Researcher: What surface does this minibinder cover on its target, a FadR/GntR family transcriptional regulator from Escherichia coli?

The target sequence is: MQSGFDISEFTEARILVECAIIPLATRRIFPAMLSKLENELRLIEENADNPQIADQHDRDFHLLLLQASGNRVLQVFSDVLIAYFEKTRESLPDNDCQYFLDTASKQREILSYIKKGDAQMASELMRVHLLEKKI

The starting binder, 69 residues long, is: SYEELVRQYKEAFAQLGADIRALVAEADARGDLTDEELSAYLSEFYRLMGRMAELRIQREAYEAEYGPQ

Here is the predicted structure of the unmutated complex.
């Protein structure tokens, strides 16, 4: 377990990894995976007033994107995502469902560009999104 | 020195970025990597993350003793 790491190392690693895999995900994504991604976004929105549940679906959205890029790339980085969300869980905004609605909105925009085949825009939006999520 | 800690952190971060880009480029070109190749990337990834954490901890200790830089 990466017990000596801080949120800053996890965030920097997430930006590098998640932006780099967007071009692969954009080329490799298929309808069943798109449906799973859209379902996680819906569950964030539906549970925006329950931070622990919404945060879990936020994590699962990012894990599914890693999976869409290829299983072996996901293997390298899945532990980083899991550790990040475990580390940040205690810092979730209380009573601020708008935080999770905004999260879902930004991730819907990223997904819309993946669906269009615009990996460059999707990757840039992911970079901005992850910088803004520094909790 | 504090400046050396910052420099070493930047070097570790740059290498981490280069390794991630190389991993993704190989996965793109070849589809899948061998277990040995992935294990090598994973080992180096955690080594560099650990080095960044060590350097952050040392930088924070320096700031605690000598004040913000």
């Amino acid at each position: 377990m990466q017990s000596g790491f801080d949120i800053s190392e996890f965030t920097e690693a997430r930006i590098l990894v998640e932006c780099a895999i967007i071009p692969l995900a954009t080329r490799r994504i298929f309808p069943a995976m798109l449906s799973k991604l859209e379902n996680e976004l819906r569950l964030i929105e539906e549970n925006a007033d329950n931070p622990q549940i919404a945060d879990q679906h936020d994590r699962d959205f990012h894990l599914l994107l890693l999976q869409a890029s290829g299983n072996r790339v996901l293997q390298v980085f899945s532990d980083v995502l899991i550790a990040y969300f475990e580390k940040t869980r205690e810092s979730l905004p209380d009573n601020d469902c708008q935080y999770f609605l905004d999260t879902a909105s930004k991730q819907r925009e990223i997904l819309s560009y993946i669906k269009k085949g615009d990996a460059q825009m999707a990757s840039e939006l992911m970079r901005v999104h992850l910088l803004e999520k520094k909790i | 020195s504090y400046e050396e800690l910052v420099r070493q952190y930047k070097e570790a971060f740059a290498q981490l970025g280069a390794d991630i880009r190389a991993l993704v480029a190989e996965a793109d070109a070849r589809g899948d990597l061998t277990d040995e190749e992935l294990s090598a990337y994973l080992s180096e990834f955690y080594r560099l993350m650990g080095r960044m954490a060590e350097l952050r901890i040392q930088r924070e200790a320096y700031e605690a003793e000598y004040g913000p830089q």

Modeller: It covers a mostly helical surface, where hydrophobic target residues such as Leu16, Val17, Leu24, Val76 and Phe77 lie between an acidic group (Asp6, Glu9, Glu12) and a basic one (Arg27, Arg28, Arg72). Two binder helices and their connecting loop rest against it. All structures and outcomes here are computational predictions, not measurements.

Researcher: Each trial makes a swap in the parent sequence, the best design so far. What does leucine 33 to glutamate do?

Modeller: It is predicted to weaken binding greatly. Leu33, in the binder's loop, hydrogen-bonds through its backbone to target Arg72, whereas the variant cannot be placed reliably. Glutamate has the same backbone, so that contact alone doesn't explain the loss.

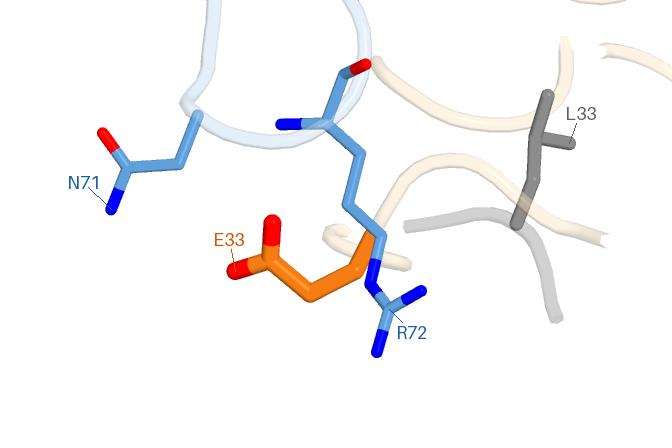
Leucine 33 (gray) to glutamate (orange), overlaid on the parent's pose, with target Asn71 and Arg72 (blue). Here and below, any dashes link polar atoms that lie close in one sampled model; the text goes by what most predictions agree on, which may be fewer bonds.

Researcher: And valine 24 to leucine?

Modeller: That makes a far poorer predicted binder. Val24, on the first helix, nestles against target Ala20 and Leu24; with leucine, the binding position becomes uncertain. The space may be too tight for a larger side chain.

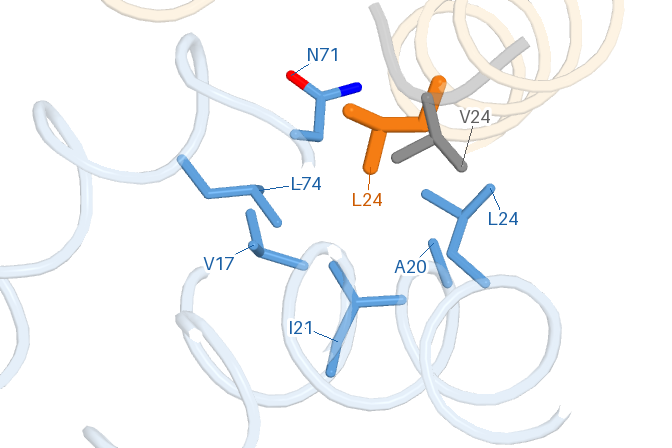
Valine 24 to leucine, with target residues including Ala20, Ile21 and Leu24.

Researcher: What about aspartate 28 to glutamate?

Modeller: It underperforms badly in silico. First-helix Asp28 rests on target Leu24 and forms a salt bridge with target Arg27, and the variant has no dependable placement. Since the charge is unchanged, the extra length is a plausible cause.

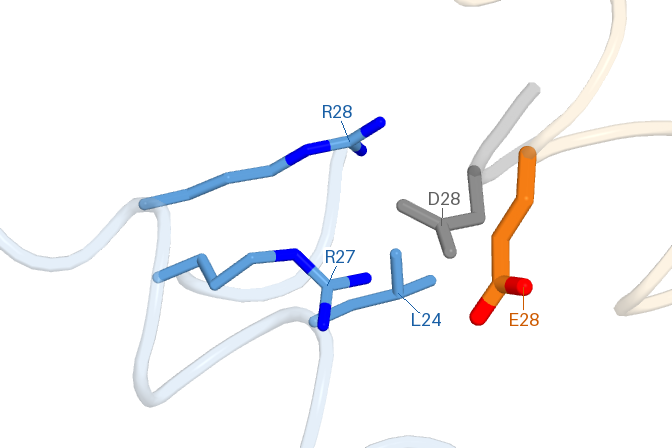
Aspartate 28 to glutamate, overlaid on the parent's pose, with target Leu24, Arg27 and Arg28.

Researcher: How does tyrosine 9 to tryptophan fare?

Modeller: Binding is predicted to weaken sharply. Tyr9, on the first helix, lies against target Glu12 and hydrogen-bonds to it. No convincing complex emerges with tryptophan, whose bulkier ring, lacking the hydroxyl, may suit this acidic spot poorly.

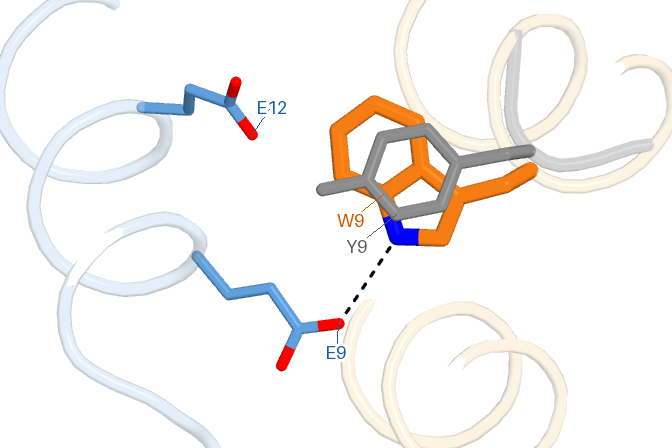
Tyrosine 9 to tryptophan, with target Glu9 and Glu12.

Researcher: Glycine 17 to alanine?

Modeller: The result is a much poorer predicted binder. Gly17, in the first helix, only grazes target Leu16, yet adding a methyl group leaves the docking unresolved. Perhaps glycine lets the helix sit close, though so faint a contact is thin evidence.

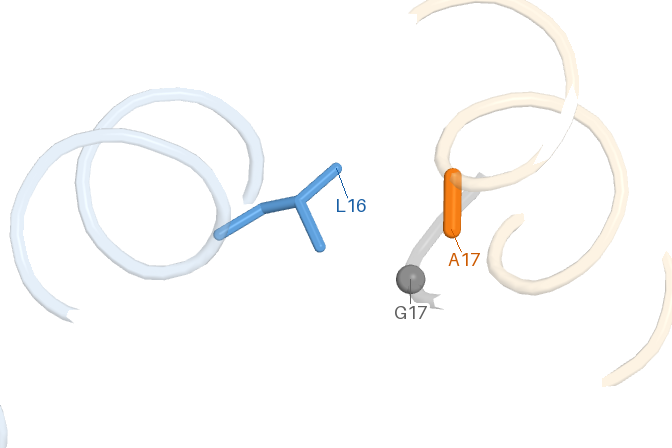
Glycine 17 to alanine, with target Leu16.

Researcher: On the second helix, what does methionine 52 to arginine do?

Modeller: In silico, it heavily underperforms the parent sequence. Met52 brushes target Glu9 and Glu12. Arginine might seem a natural partner for them, but the variant finds no reliable position, and the contacts don't say why.

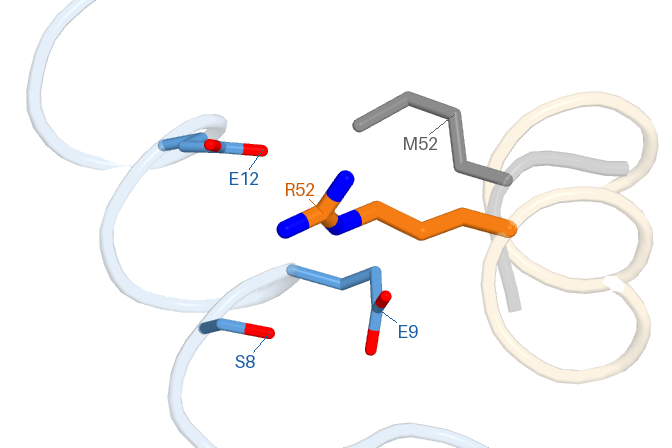
Methionine 52 to arginine, overlaid on the parent's pose, with target Ser8, Glu9 and Glu12.

Researcher: And leucine 16 to phenylalanine?

Modeller: This swap is predicted to weaken binding severely. The binder's first-helix Leu16 meets the target's own Leu16, while the variant's contacts are uncertain. Phenylalanine is also hydrophobic, so its larger, rigid ring may be the difficulty.

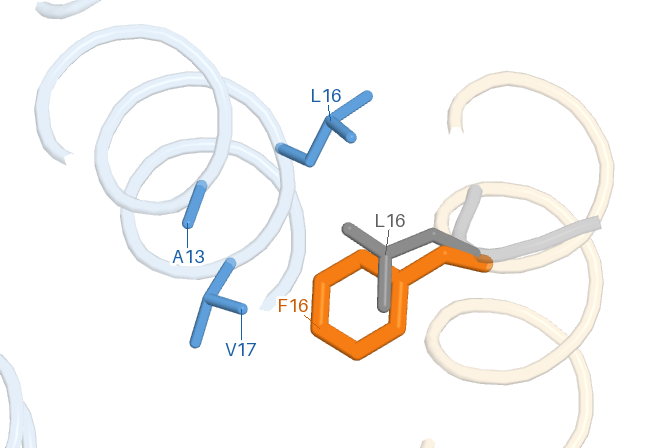
Leucine 16 to phenylalanine, with target Ala13, Leu16 and Val17.

Researcher: What happens with leucine 33 to asparagine?

Modeller: It is a far poorer predicted binder. The loop's backbone bond to target Arg72 can no longer be assigned, as the whole arrangement is in doubt. Taken with the glutamate trial, this suggests that a hydrophobic side chain helps shape the loop.

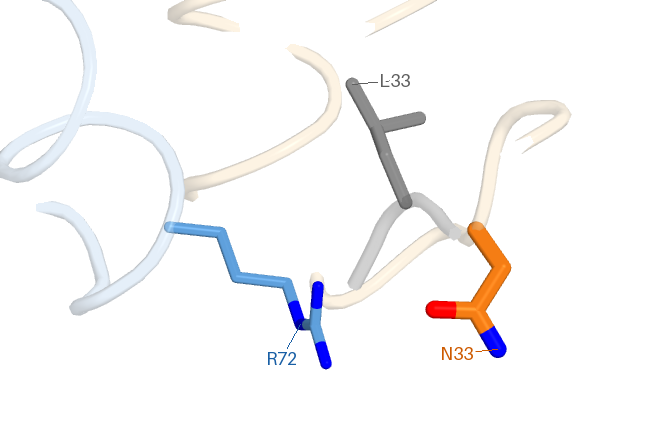
Leucine 33 to asparagine, overlaid on the parent's pose, with target Arg72.

Researcher: Valine 24 to isoleucine?

Modeller: It underperforms by a wide margin in silico. Valine's fit against target Ala20 and Leu24 gives way to an unsettled complex. Isoleucine keeps valine's branching but, like leucine, adds a carbon, which points to a size limit.

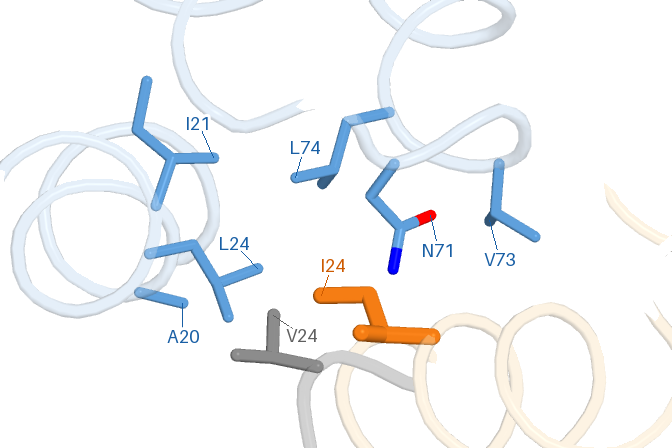
Valine 24 to isoleucine, with target residues including Ala20, Leu24 and Val73.

Researcher: How about leucine 23 to glutamate?

Modeller: Predicted binding weakens greatly. First-helix Leu23 covers target Val76 and Phe77, and the variant lacks a trustworthy placement. Burying a charge against those nonpolar side chains is probably costly.

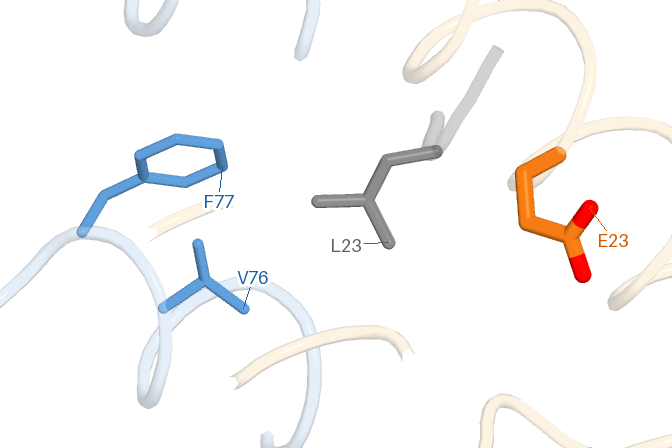
Leucine 23 to glutamate, overlaid on the parent's pose, with target Val76 and Phe77.

Researcher: And threonine 34 to aspartate?

Modeller: That gives a much poorer predicted binder. Thr34, in the loop, has no consistent contact with the target, yet the variant's docking is unclear. The contacts leave this unexplained.

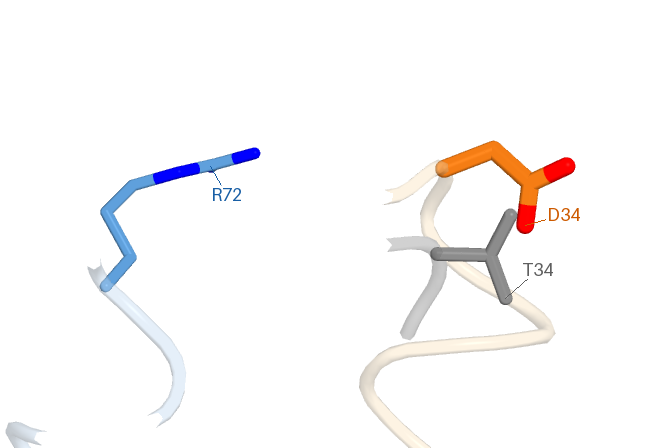
Threonine 34 to aspartate, with target Arg72.

Researcher: What about tyrosine 9 to arginine?

Modeller: It is predicted to strengthen binding greatly, and this variant becomes the parent sequence. Where tyrosine hydrogen-bonds to target Glu12, Arg9 forms salt bridges with both Glu9 and Glu12. A flexible, positive side chain likely complements these acids as neither aromatic residue can. The gain comes even though binder Leu23 stops packing against target Val76, and binder Asp32 against target Arg72.

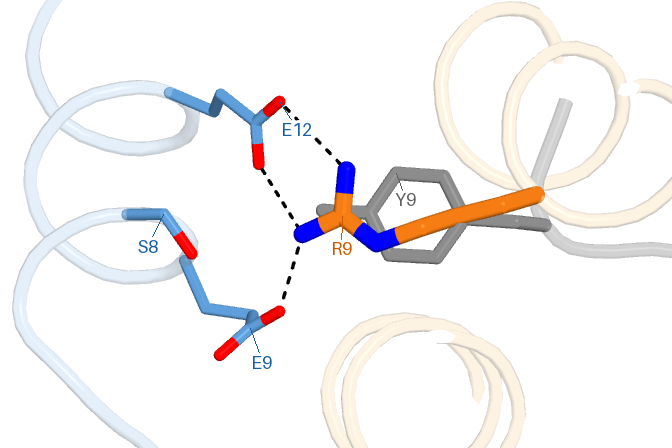
Tyrosine 9 to arginine, with target Ser8, Glu9 and Glu12.

Researcher: With Arg9 in place, what does aspartate 28 to glutamate do?

Modeller: Again it underperforms badly in silico. Aspartate's contacts with target Leu24 and Arg27 give way to an uncertain arrangement. The new salt bridges evidently don't compensate for the longer side chain here.

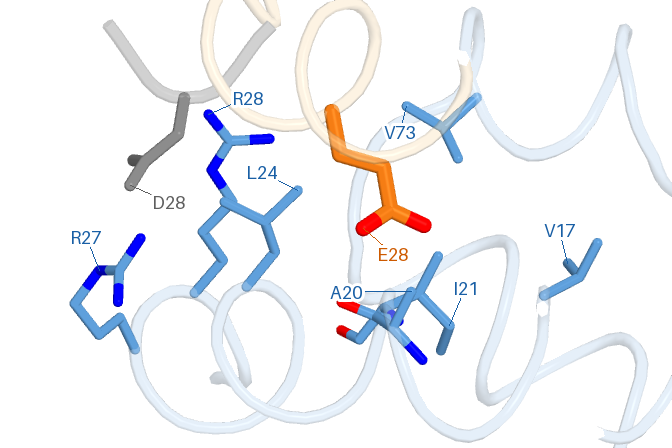
Aspartate 28 to glutamate, overlaid on the parent's pose, with target residues including Leu24, Arg27 and Arg28.

Researcher: Leucine 42 to methionine?

Modeller: Predicted binding is essentially unchanged, so the parent sequence keeps leucine. Either side chain reaches from the second helix to target Val76, and they seem to do similar hydrophobic work. Binder Leu38 loses contact with that valine, and binder Met52 with target Glu12, at no apparent net cost.

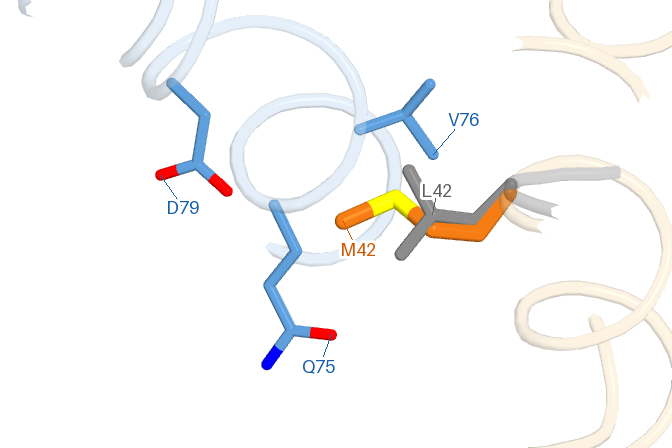
Leucine 42 to methionine, with target Gln75, Val76 and Asp79.

Researcher: How does isoleucine 20 to asparagine fare?

Modeller: It is a far poorer predicted binder. First-helix Ile20 sits against target Leu16, Val17 and Phe77, whereas asparagine retains only Leu16. A polar amide probably covers this hydrophobic patch poorly. New contacts, from binder Ala27 to target Leu24 and binder Phe45 to target Val17, don't make up the difference.

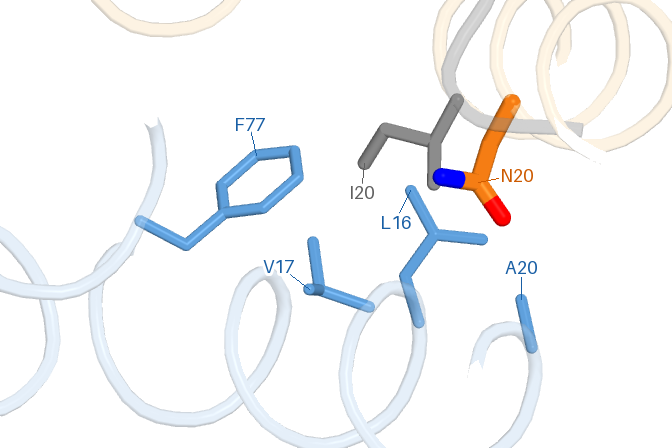
Isoleucine 20 to asparagine, with target Leu16, Val17, Ala20 and Phe77.

Researcher: And isoleucine 57 to glutamate?

Modeller: It outperforms the parent sequence in silico and is carried forward. Before and after, this second-helix position merely skims target Gly4, so the contacts don't account for the gain. Glutamate may simply suit a position at the interface's edge.

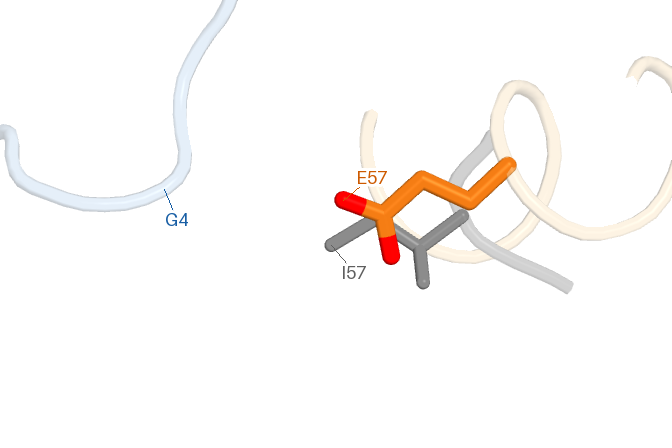
Isoleucine 57 to glutamate, with target Gly4.

Researcher: Which design is best overall?

Modeller: The one combining tyrosine 9 to arginine with isoleucine 57 to glutamate. It is a far better predicted binder than the start, with a confidently modelled interface.

Its sequence is: SYEELVRQRKEAFAQLGADIRALVAEADARGDLTDEELSAYLSEFYRLMGRMAELREQREAYEAEYGPQ

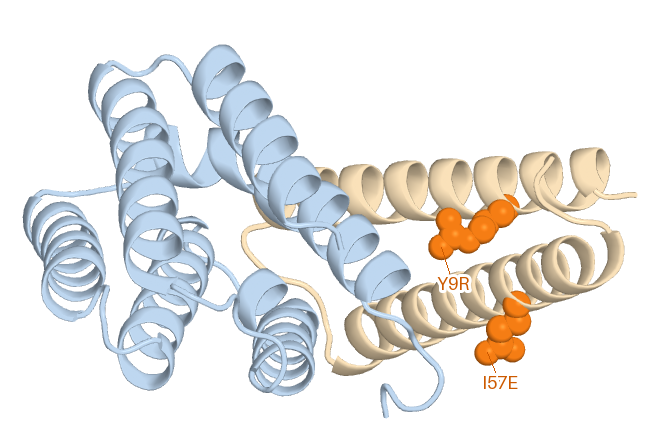
The whole final complex, with the target pale blue, the binder pale orange and the changed side chains, Arg9 and Glu57, as orange spheres.

Researcher: So what does this target want from a binder?

Modeller: The predictions favor a closely fitted hydrophobic center flanked by complementary charges. On the binder's first helix, Phe13, Leu16, Ile20, Leu23 and Val24 cover the patch around target Leu16, Ala20 and Phe77. On the second, Phe45, Tyr46, Met49 and Ala53 cover the region around target Phe5, Ala13 and Val80, though no swap tests them.

At the acidic side, the predictions favor arginine at binder position 9, reaching target Glu9 and Glu12, while binder Arg56 pairs with target Asp6 and Glu9. At the basic side, the binder's short Asp28 bridges target Arg27 and Arg28, and binder Asp32 and Asp35 pair with target Arg72. Glutamate is preferred to isoleucine at binder position 57.

They argue against extra bulk at binder positions 16, 17, 24 and 28, polar replacements at 20, 23 and 33, tryptophan at 9 and aspartate at 34. Opposite charge nearby is not enough in itself: beside the same target glutamates, arginine is predicted to strengthen binding at position 9 and weaken it at position 52.